Changing a minibinder against an IclR-type helix-turn-helix protein

The binder covers a broad, mostly helical surface of an HTH iclR-type domain-containing protein from Pseudomonadota. Aromatic and aliphatic side chains make up much of this surface, with polar groups among them and the target's N-terminal tail at one edge.

Target: MSIDDREFTQHYYRASYLFARFTVPYMRNIYREFEGDMVLTLVLGEIATRNVGQFFEQPAGPLPETVLNDLAEQRRLLRPCNANSVSEATGIPRETVRRKVNALIERGWVAQDEKGHLFVTQKSAERFERFMFDTLESLLPAAQALARMLAPGAAARHDED

The starting binder has 85 residues and meets the target with two helices: DLQFPMKIMYIFQKYMPKLMQAFLQFLEKMEEAEDEGDDDEEKEKIQAEFFKTARKLFKDFLDKLVNAFAEQEEEEDEDDDDDDD

A model of the two together, with the target as the first chain:
């Protein structure tokens, strides 16, 4: 389903405000967590989303309990990616991606196998656990408000004034 | 128990970097235009291209959010339809 373009345009400023109200503090927190290196966060985020994408892109169904209860097995189930794929997905030049990957490996947040595949590590999951919880606490209400504003029928009638 | 919240986080993490990269590219192009002494028409073209890109990404993101919440609501309702036997 796709939001009607007129409806999106009609709600644009309010939707942008709700998105910014979450995103600006989020960007400030990212800046602090990564000491101002925003390109590093883009590279780490792309690796993480590729590694776990299959768990969230498939049709509805619960994650297997074995994945949830066995942290040692999660790495084996992660979808591999490489620096070239990250560069293509983000638009960041390949050499810059390679430098950021090396920095992430040095911090222990990314591991690279013999074939050059990149995986987020348990250390990164533990390091950013609180950040993820804090982010979800503000993201979910913002996402719900955005979805309710743009749900078919209700938001368009309310804003036709 | 965290499956739906993590789906929302995944959608956000998929689109937020694209929006940030588009904005950083915009800033870079505007700085280059200013350094080269380009006129207002060229700067307006750079701005228009950025807003076109950002608008598309933002709408795609919102489409995903609306669909995710709609799908969650449908899954909660399906168990009520099995009483027709």
């Amino acid at each position: 389903m796709s939001i009607d373009d007129r409806e999106f345009t009609q709600h644009y400023y309010r939707a942008s405000y709700l998105f910014a109200r979450f995103t600006v503090p989020y960007m400030r927190n990212i800046y602090r967590e990564f000491e101002g290196d925003m390109v590093l966060t883009l590279v780490l985020g792309e690796i993480a989303t590729r590694n776990v994408g299959q768990f969230f892109e498939q049709p509805a169904g619960p994650l297997p309990e074995t994945v949830l209860n066995d942290l040692a097995e999660q790495r084996r189930l992660l979808r591999p990616c490489n620096a070239n794929s990250v560069s293509e997905a983000t638009g960041i030049p390949r050499e810059t991606v390679r430098r950021k990957v090396n920095a992430l490996i040095e911090r222990g947040w990314v591991a690279q196998d013999e074939k050059g595949h990149l995986f987020v590590t348990q250390k990164s999951a533990e390091r950013f656990e609180r950040f993820m919880f804090d982010t979800l606490e503000s993201l979910l209400p913002a996402a719900q408000a955005l979805a309710r504003m743009l749900a078919p029928g209700a938001a368009a009638r309310h804003d036709e004034d | 128990d965290l499956q739906f919240p993590m789906k929302i986080m995944y959608i956000f993490q998929k689109y937020m970097p694209k929006l940030m990269q588009a904005f950083l590219q915009f800033l870079e192009k505007m700085e280059e235009a200013e350094d080269e002494g380009d006129d207002d028409e060229e700067k307006e073209k750079i701005q228009a291209e950025f807003f076109k890109t950002a608008r598309k990404l933002f709408k795609d993101f919102l489409d995903k959010l609306v669909n995710a919440f709609a799908e969650q609501e449908e899954e909660e309702d399906e168990d009520d339809d099995d009483d027709d036997d």

All structures and binding effects here are computed, not measured. Each trial is compared with the baseline, the best design so far, and every change is in the binder.

1. Leu62, in binder helix 2, rests against target Phe8, Leu146 and Leu150. Does L62I damage the interface? Yes, predicted binding suffers greatly, and the baseline stays. Isoleucine keeps both target leucines but trades Phe8 for Ile3. Its branch next to the backbone may fit this helical site poorly, although the contacts alone do not explain so large a loss.

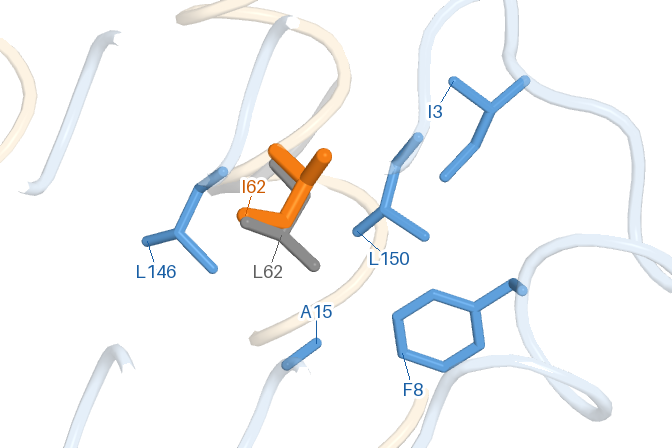
L62I near target Ile3, Phe8, Leu146 and Leu150, with the old side chain gray, the new one orange and target residues blue. The close-ups each come from a single predicted structure, whose polar contacts are dashed; the discussion ignores those that don't recur across predictions.

2. In binder helix 1, Gln3 only grazes target Phe56 and the Gly61–Leu63 stretch, and Pro17 grazes target Leu42. Is binding diminished with Q3Y and P17N? No, it is predicted to be enhanced, and this becomes the baseline. Tyr3 lies against target Phe56 and Pro62 and hydrogen-bonds to the Phe55 backbone. Asn17 meets target Leu42 and hydrogen-bonds to Thr49 and the Gly45 backbone. Both make fuller contact, and removing proline may ease the helix, but their contributions cannot be separated.

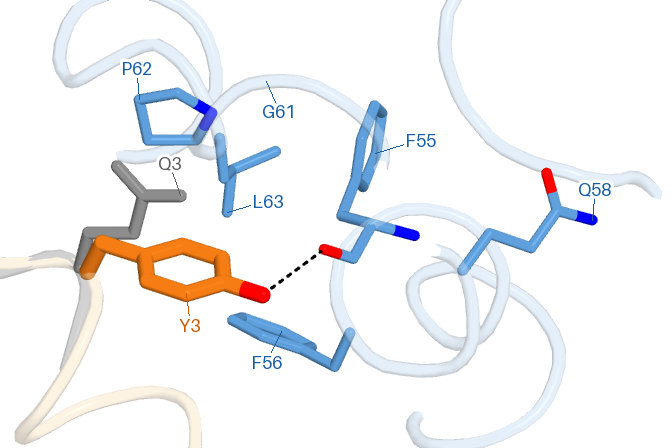
Q3Y beside target Phe55, Phe56 and Pro62.

3. Binder Leu62 touches target Phe8, Leu146 and Leu150, while Asp77 in helix 2 has no lasting contact. Would L62Y with D77E raise affinity, lower it or leave it alone? Predicted affinity is about the same, so neither is kept. Tyrosine retains leucine's partners, adds target Ile3 and Ala147, and hydrogen-bonds to the backbone of Leu150 and Ala151. Glu77 stays unengaged. There seems to be room for a ring, but extra contacts need not bring a gain.

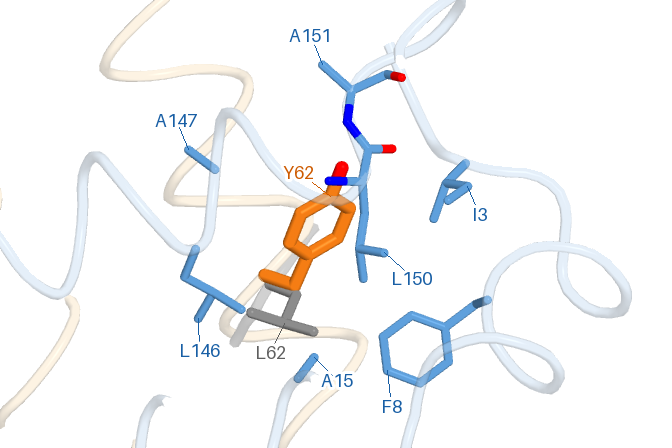
L62Y among target Ile3, Phe8, Leu146, Ala147, Leu150 and Ala151.

4. In binder helix 1, Ile8 touches target Leu139 and Leu140. Tyr10 lies along target Thr49, Val52, Gly53, Phe56 and Glu57, hydrogen-bonding to the last. Do I8F and Y10L improve complementarity? No, modelled binding is far worse, and both are dropped. The variant cannot be placed reliably, so its contacts are unknown. Phenylalanine may crowd its site, or leucine may poorly replace tyrosine's ring and hydroxyl.

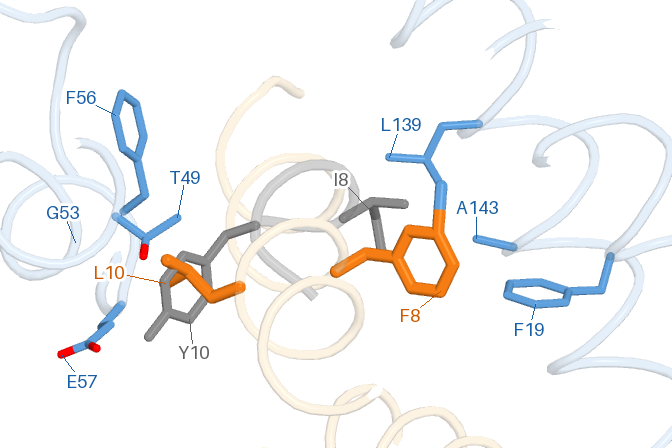
Y10L and I8F, with target Thr49, Phe56, Glu57 and Leu139.

5. Pro5, early in binder helix 1, touches target Leu136 and Leu140. Is it true that P5R would impair recognition? No, predicted recognition stays steady, and the baseline stands. Arginine meets the same leucines, probably through the hydrocarbon part of its side chain, so the proline ring seems dispensable.

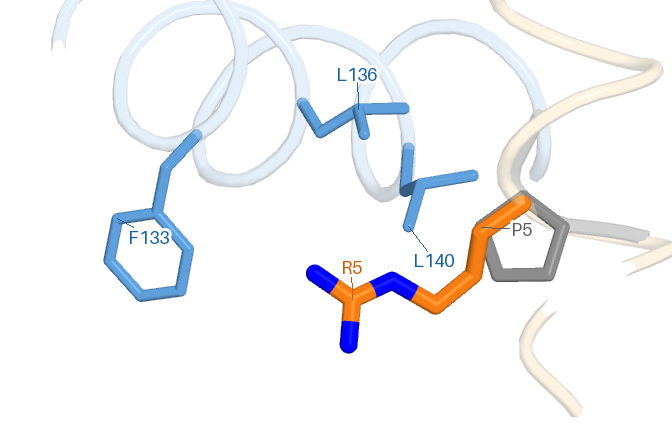
P5R beside target Phe133, Leu136 and Leu140.

6. Tyr15 in binder helix 1 leans on target Phe19. Does Y15F harm the interface? No, binding is expected to hold at about the same level, and the change is not adopted. Phenylalanine keeps the contact, suggesting that the hydroxyl adds little here.

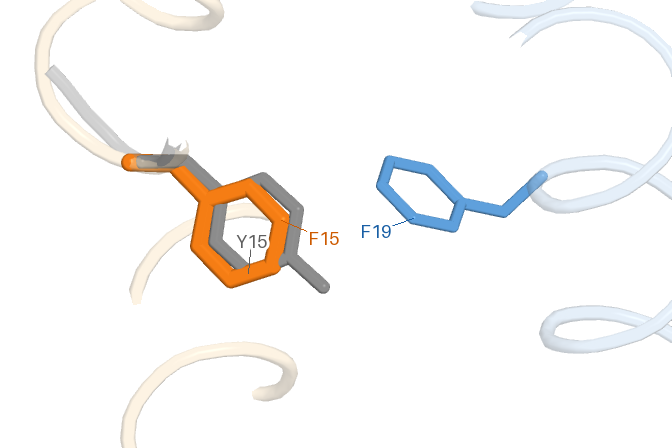
Y15F beside target Phe19.

7. Binder Tyr10 covers the target patch from Thr49 to Glu57, and Asp63 in helix 2 hydrogen-bonds to target Ser2 and the Ile3 backbone. Do Y10S and D63S diminish binding? Yes, predicted binding falls sharply, and both are discarded. Ser10 makes no lasting contact, and binder Lys7, Gln13 and Lys14 lose contacts nearby. Ser63 still touches the tail but gives up the bond to Ser2. Losing the ring is the likelier cause, though neither change is tested alone.

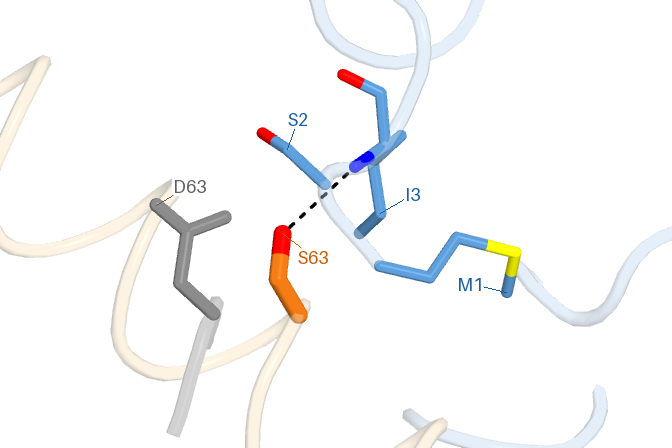
D63S beside target Met1, Ser2 and Ile3.

8. In binder helix 2, Asn67 touches target Met1 and hydrogen-bonds to its backbone, while Glu74 has no regular partner. Is N67Q with E74A enhancing, reducing or neutral for affinity? It is predicted to be neutral, leaving the baseline in place. Glutamine's amide preserves the hydrogen bond and Ala74 remains unengaged, which probably explains why little changes.

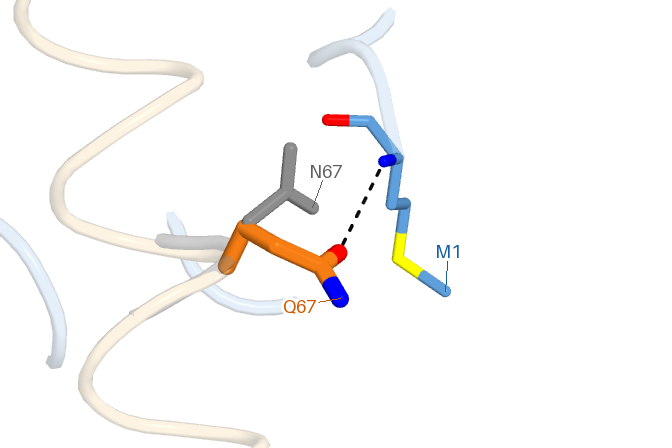
N67Q beside target Met1.

9. In binder helix 2, Phe58 nestles among target Phe8, Tyr12, Ala15, Ser16 and Phe19, and Phe61 also touches Phe19. Do F58D and F61M improve the fit? No, computed binding worsens, and the baseline stays. Asp58 hydrogen-bonds to target Ser16 but loses Phe8 and Ala15, while Met61 keeps Phe19. A small charged group probably suits this aromatic pocket poorly, although Met61 may share the cost.

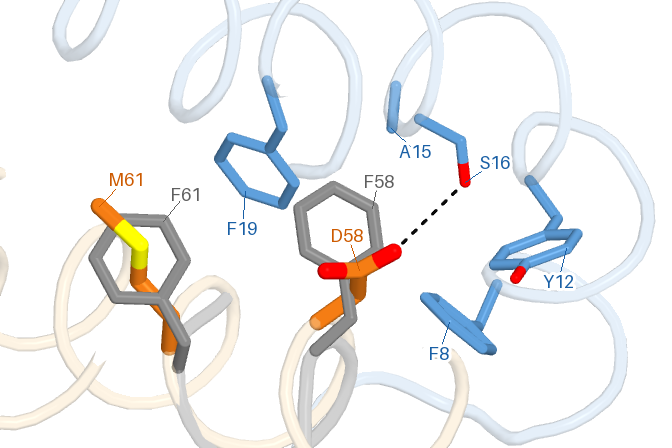
F58D and F61M, with target Phe8, Tyr12, Ala15, Ser16 and Phe19.

10. Gln21 in binder helix 1 touches target Thr90 and hydrogen-bonds to the backbone of Ala89 and Thr90. Would Q21A impair recognition? No, recognition is predicted to improve, and this becomes the baseline. Alanine still touches Thr90, without the hydrogen bonds. Those bonds may not have repaid the cost of holding a long polar side chain in place, and alanine also favors a helix.

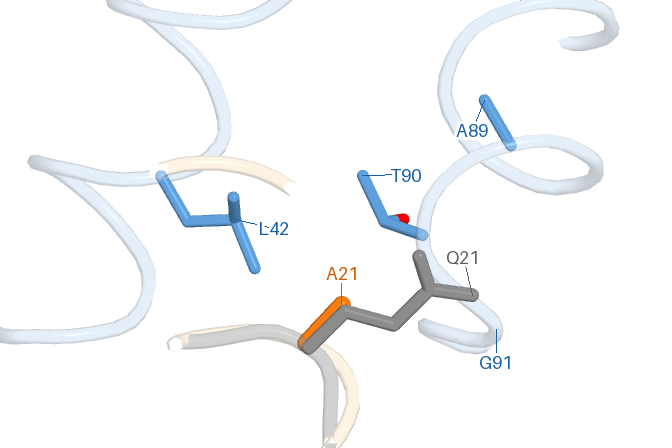
Q21A near target Leu42, Ala89 and Thr90.

11. Gln13 in binder helix 1 touches target Thr49, and binder Phe58 fills the pocket between target Phe8 and Phe19. Do Q13L and F58M damage the interface? Yes, binding is expected to suffer, so neither is kept. Leu13 meets target Met132 instead of Thr49, and Met58 retains most pocket contacts but loses Ala15. As with aspartate, the missing ring may matter, though a second change again clouds the cause.

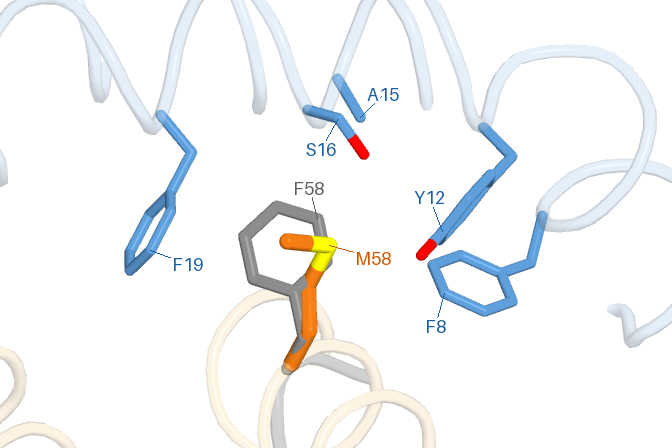
F58M among target Phe8, Tyr12, Ala15, Ser16 and Phe19.

12. Binder Tyr10 hydrogen-bonds to target Glu57, and Leu65 in helix 2 touches target Ala143 and Leu146. Is binding diminished with Y10F and L65P? Yes, it is predicted to be greatly diminished, and both are dropped. Phe10 keeps tyrosine's packing but cannot make the hydrogen bond. Pro65 loses Leu146 and may distort the helix, since proline lacks a backbone NH. Either change could be responsible.

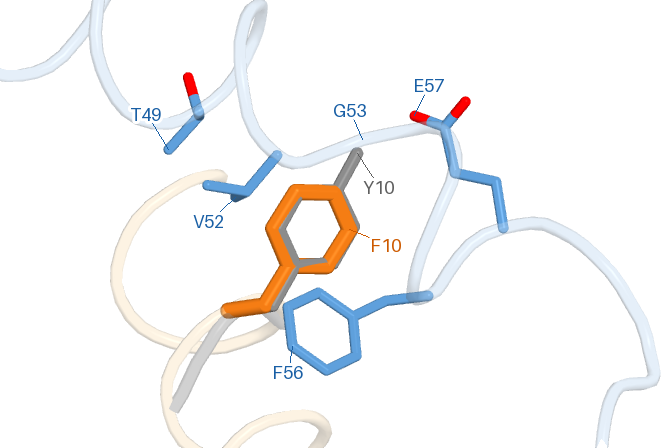
Y10F against target Thr49, Val52, Gly53, Phe56 and Glu57.

13. In binder helix 2, Arg55 touches target Phe8 and Tyr12 and hydrogen-bonds to Thr9, while Leu62 meets target Phe8, Leu146 and Leu150. How does R55Q with L62A affect affinity? The predicted effect is neutral, and the baseline stands. Gln55 keeps both rings but loses the bond, and Ala62 only brushes target Ile3 and Leu150. Binder Phe58 and Phe61 now reach target Leu146, perhaps compensating. With alanine and tyrosine both tolerated in their pairs, isoleucine's problem looks more like shape than size.

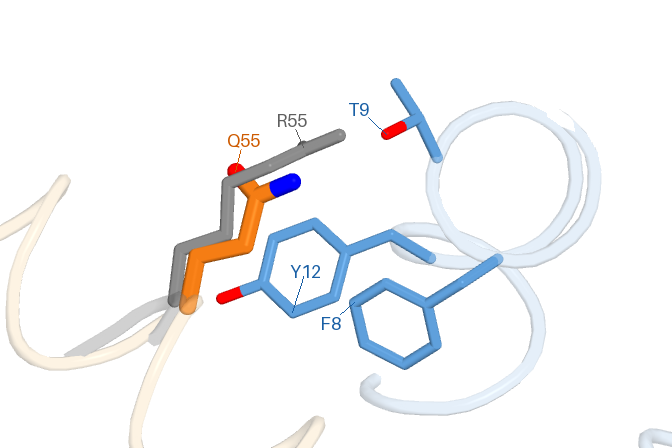
R55Q beside target Phe8, Thr9 and Tyr12.

14. Leu24 in binder helix 1 touches target Met38 and Val39, while Glu42 in binder helix 2 makes no lasting contact. Do L24I and E42V improve complementarity? No, modelled binding is essentially unchanged, and neither is adopted. Isoleucine keeps both partners and the new valine stays unengaged. This nonpolar patch apparently accepts either leucine or isoleucine.

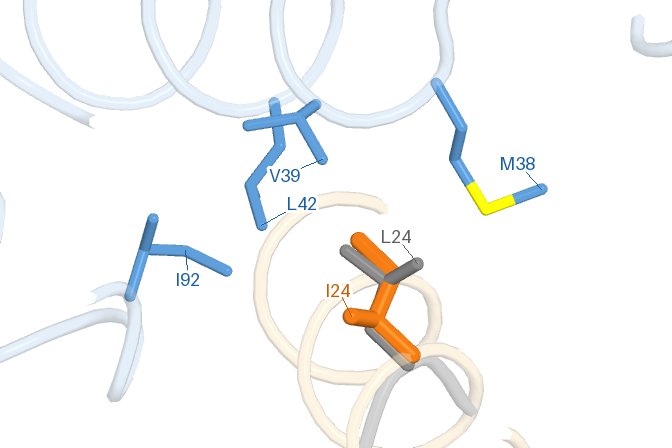
L24I near target Met38, Val39, Leu42 and Ile92.

15. Binder Ala21 sits against target Thr90. Is it true that A21L would impair recognition? Yes, predicted recognition is impaired, and alanine stays. Leucine keeps Thr90 and reaches target Leu42, but binder Asn17 loses its own contact with Leu42. Since alanine outperforms both glutamine and leucine, this site probably prefers a small side chain.

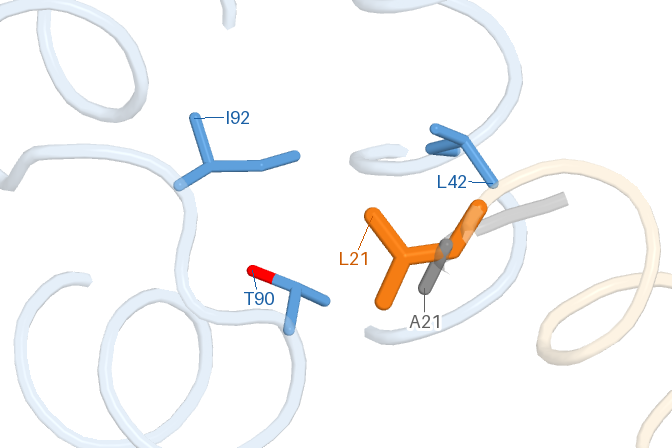
A21L near target Leu42, Thr90 and Ile92.

The best design carries Q3Y, P17N and Q21A, and is predicted to bind far better than the start: DLYFPMKIMYIFQKYMNKLMAAFLQFLEKMEEAEDEGDDDEEKEKIQAEFFKTARKLFKDFLDKLVNAFAEQEEEEDEDDDDDDD

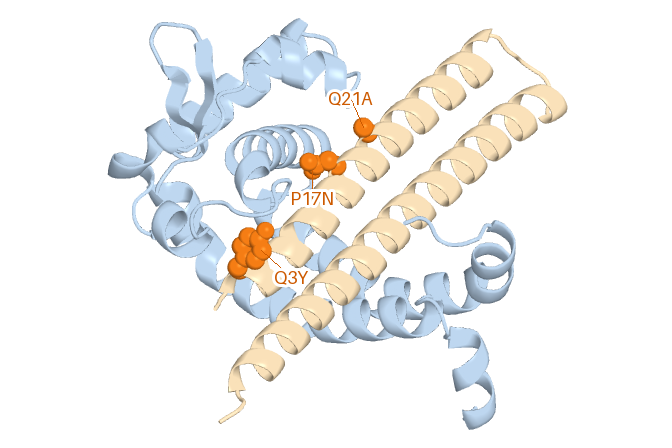
The final complex, with the target pale blue, the binder pale orange and side chains that differ from the start as orange spheres.

On binder helix 1, the predictions favor Tyr3 against target Phe56 together with Asn17 bonding to target Gly45 and Thr49, and a small residue at 21 facing target Thr90. They favor keeping Tyr10, whose ring and hydroxyl meet target Phe56 and Glu57. Binder Ile8, Met9, Phe12, Met16 and Met20 supply further nonpolar packing, though none is tested alone.

On helix 2, they favor an aromatic residue at 58 between target Phe8 and Phe19, leucine at 65 against target Ala143 and Leu146, and hydrogen-bonding side chains at 59, 63 and 67 along the target's tail. The evidence for positions 10, 58, 63 and 65 comes from paired changes, and position 59 is never varied. Binder positions 5, 15, 24, 55 and 67 tolerate the replacements tried.

The predictions argue against isoleucine at 62 and bulk at 21 and, less certainly, against proline at 65 or removing the rings at 10 and 58.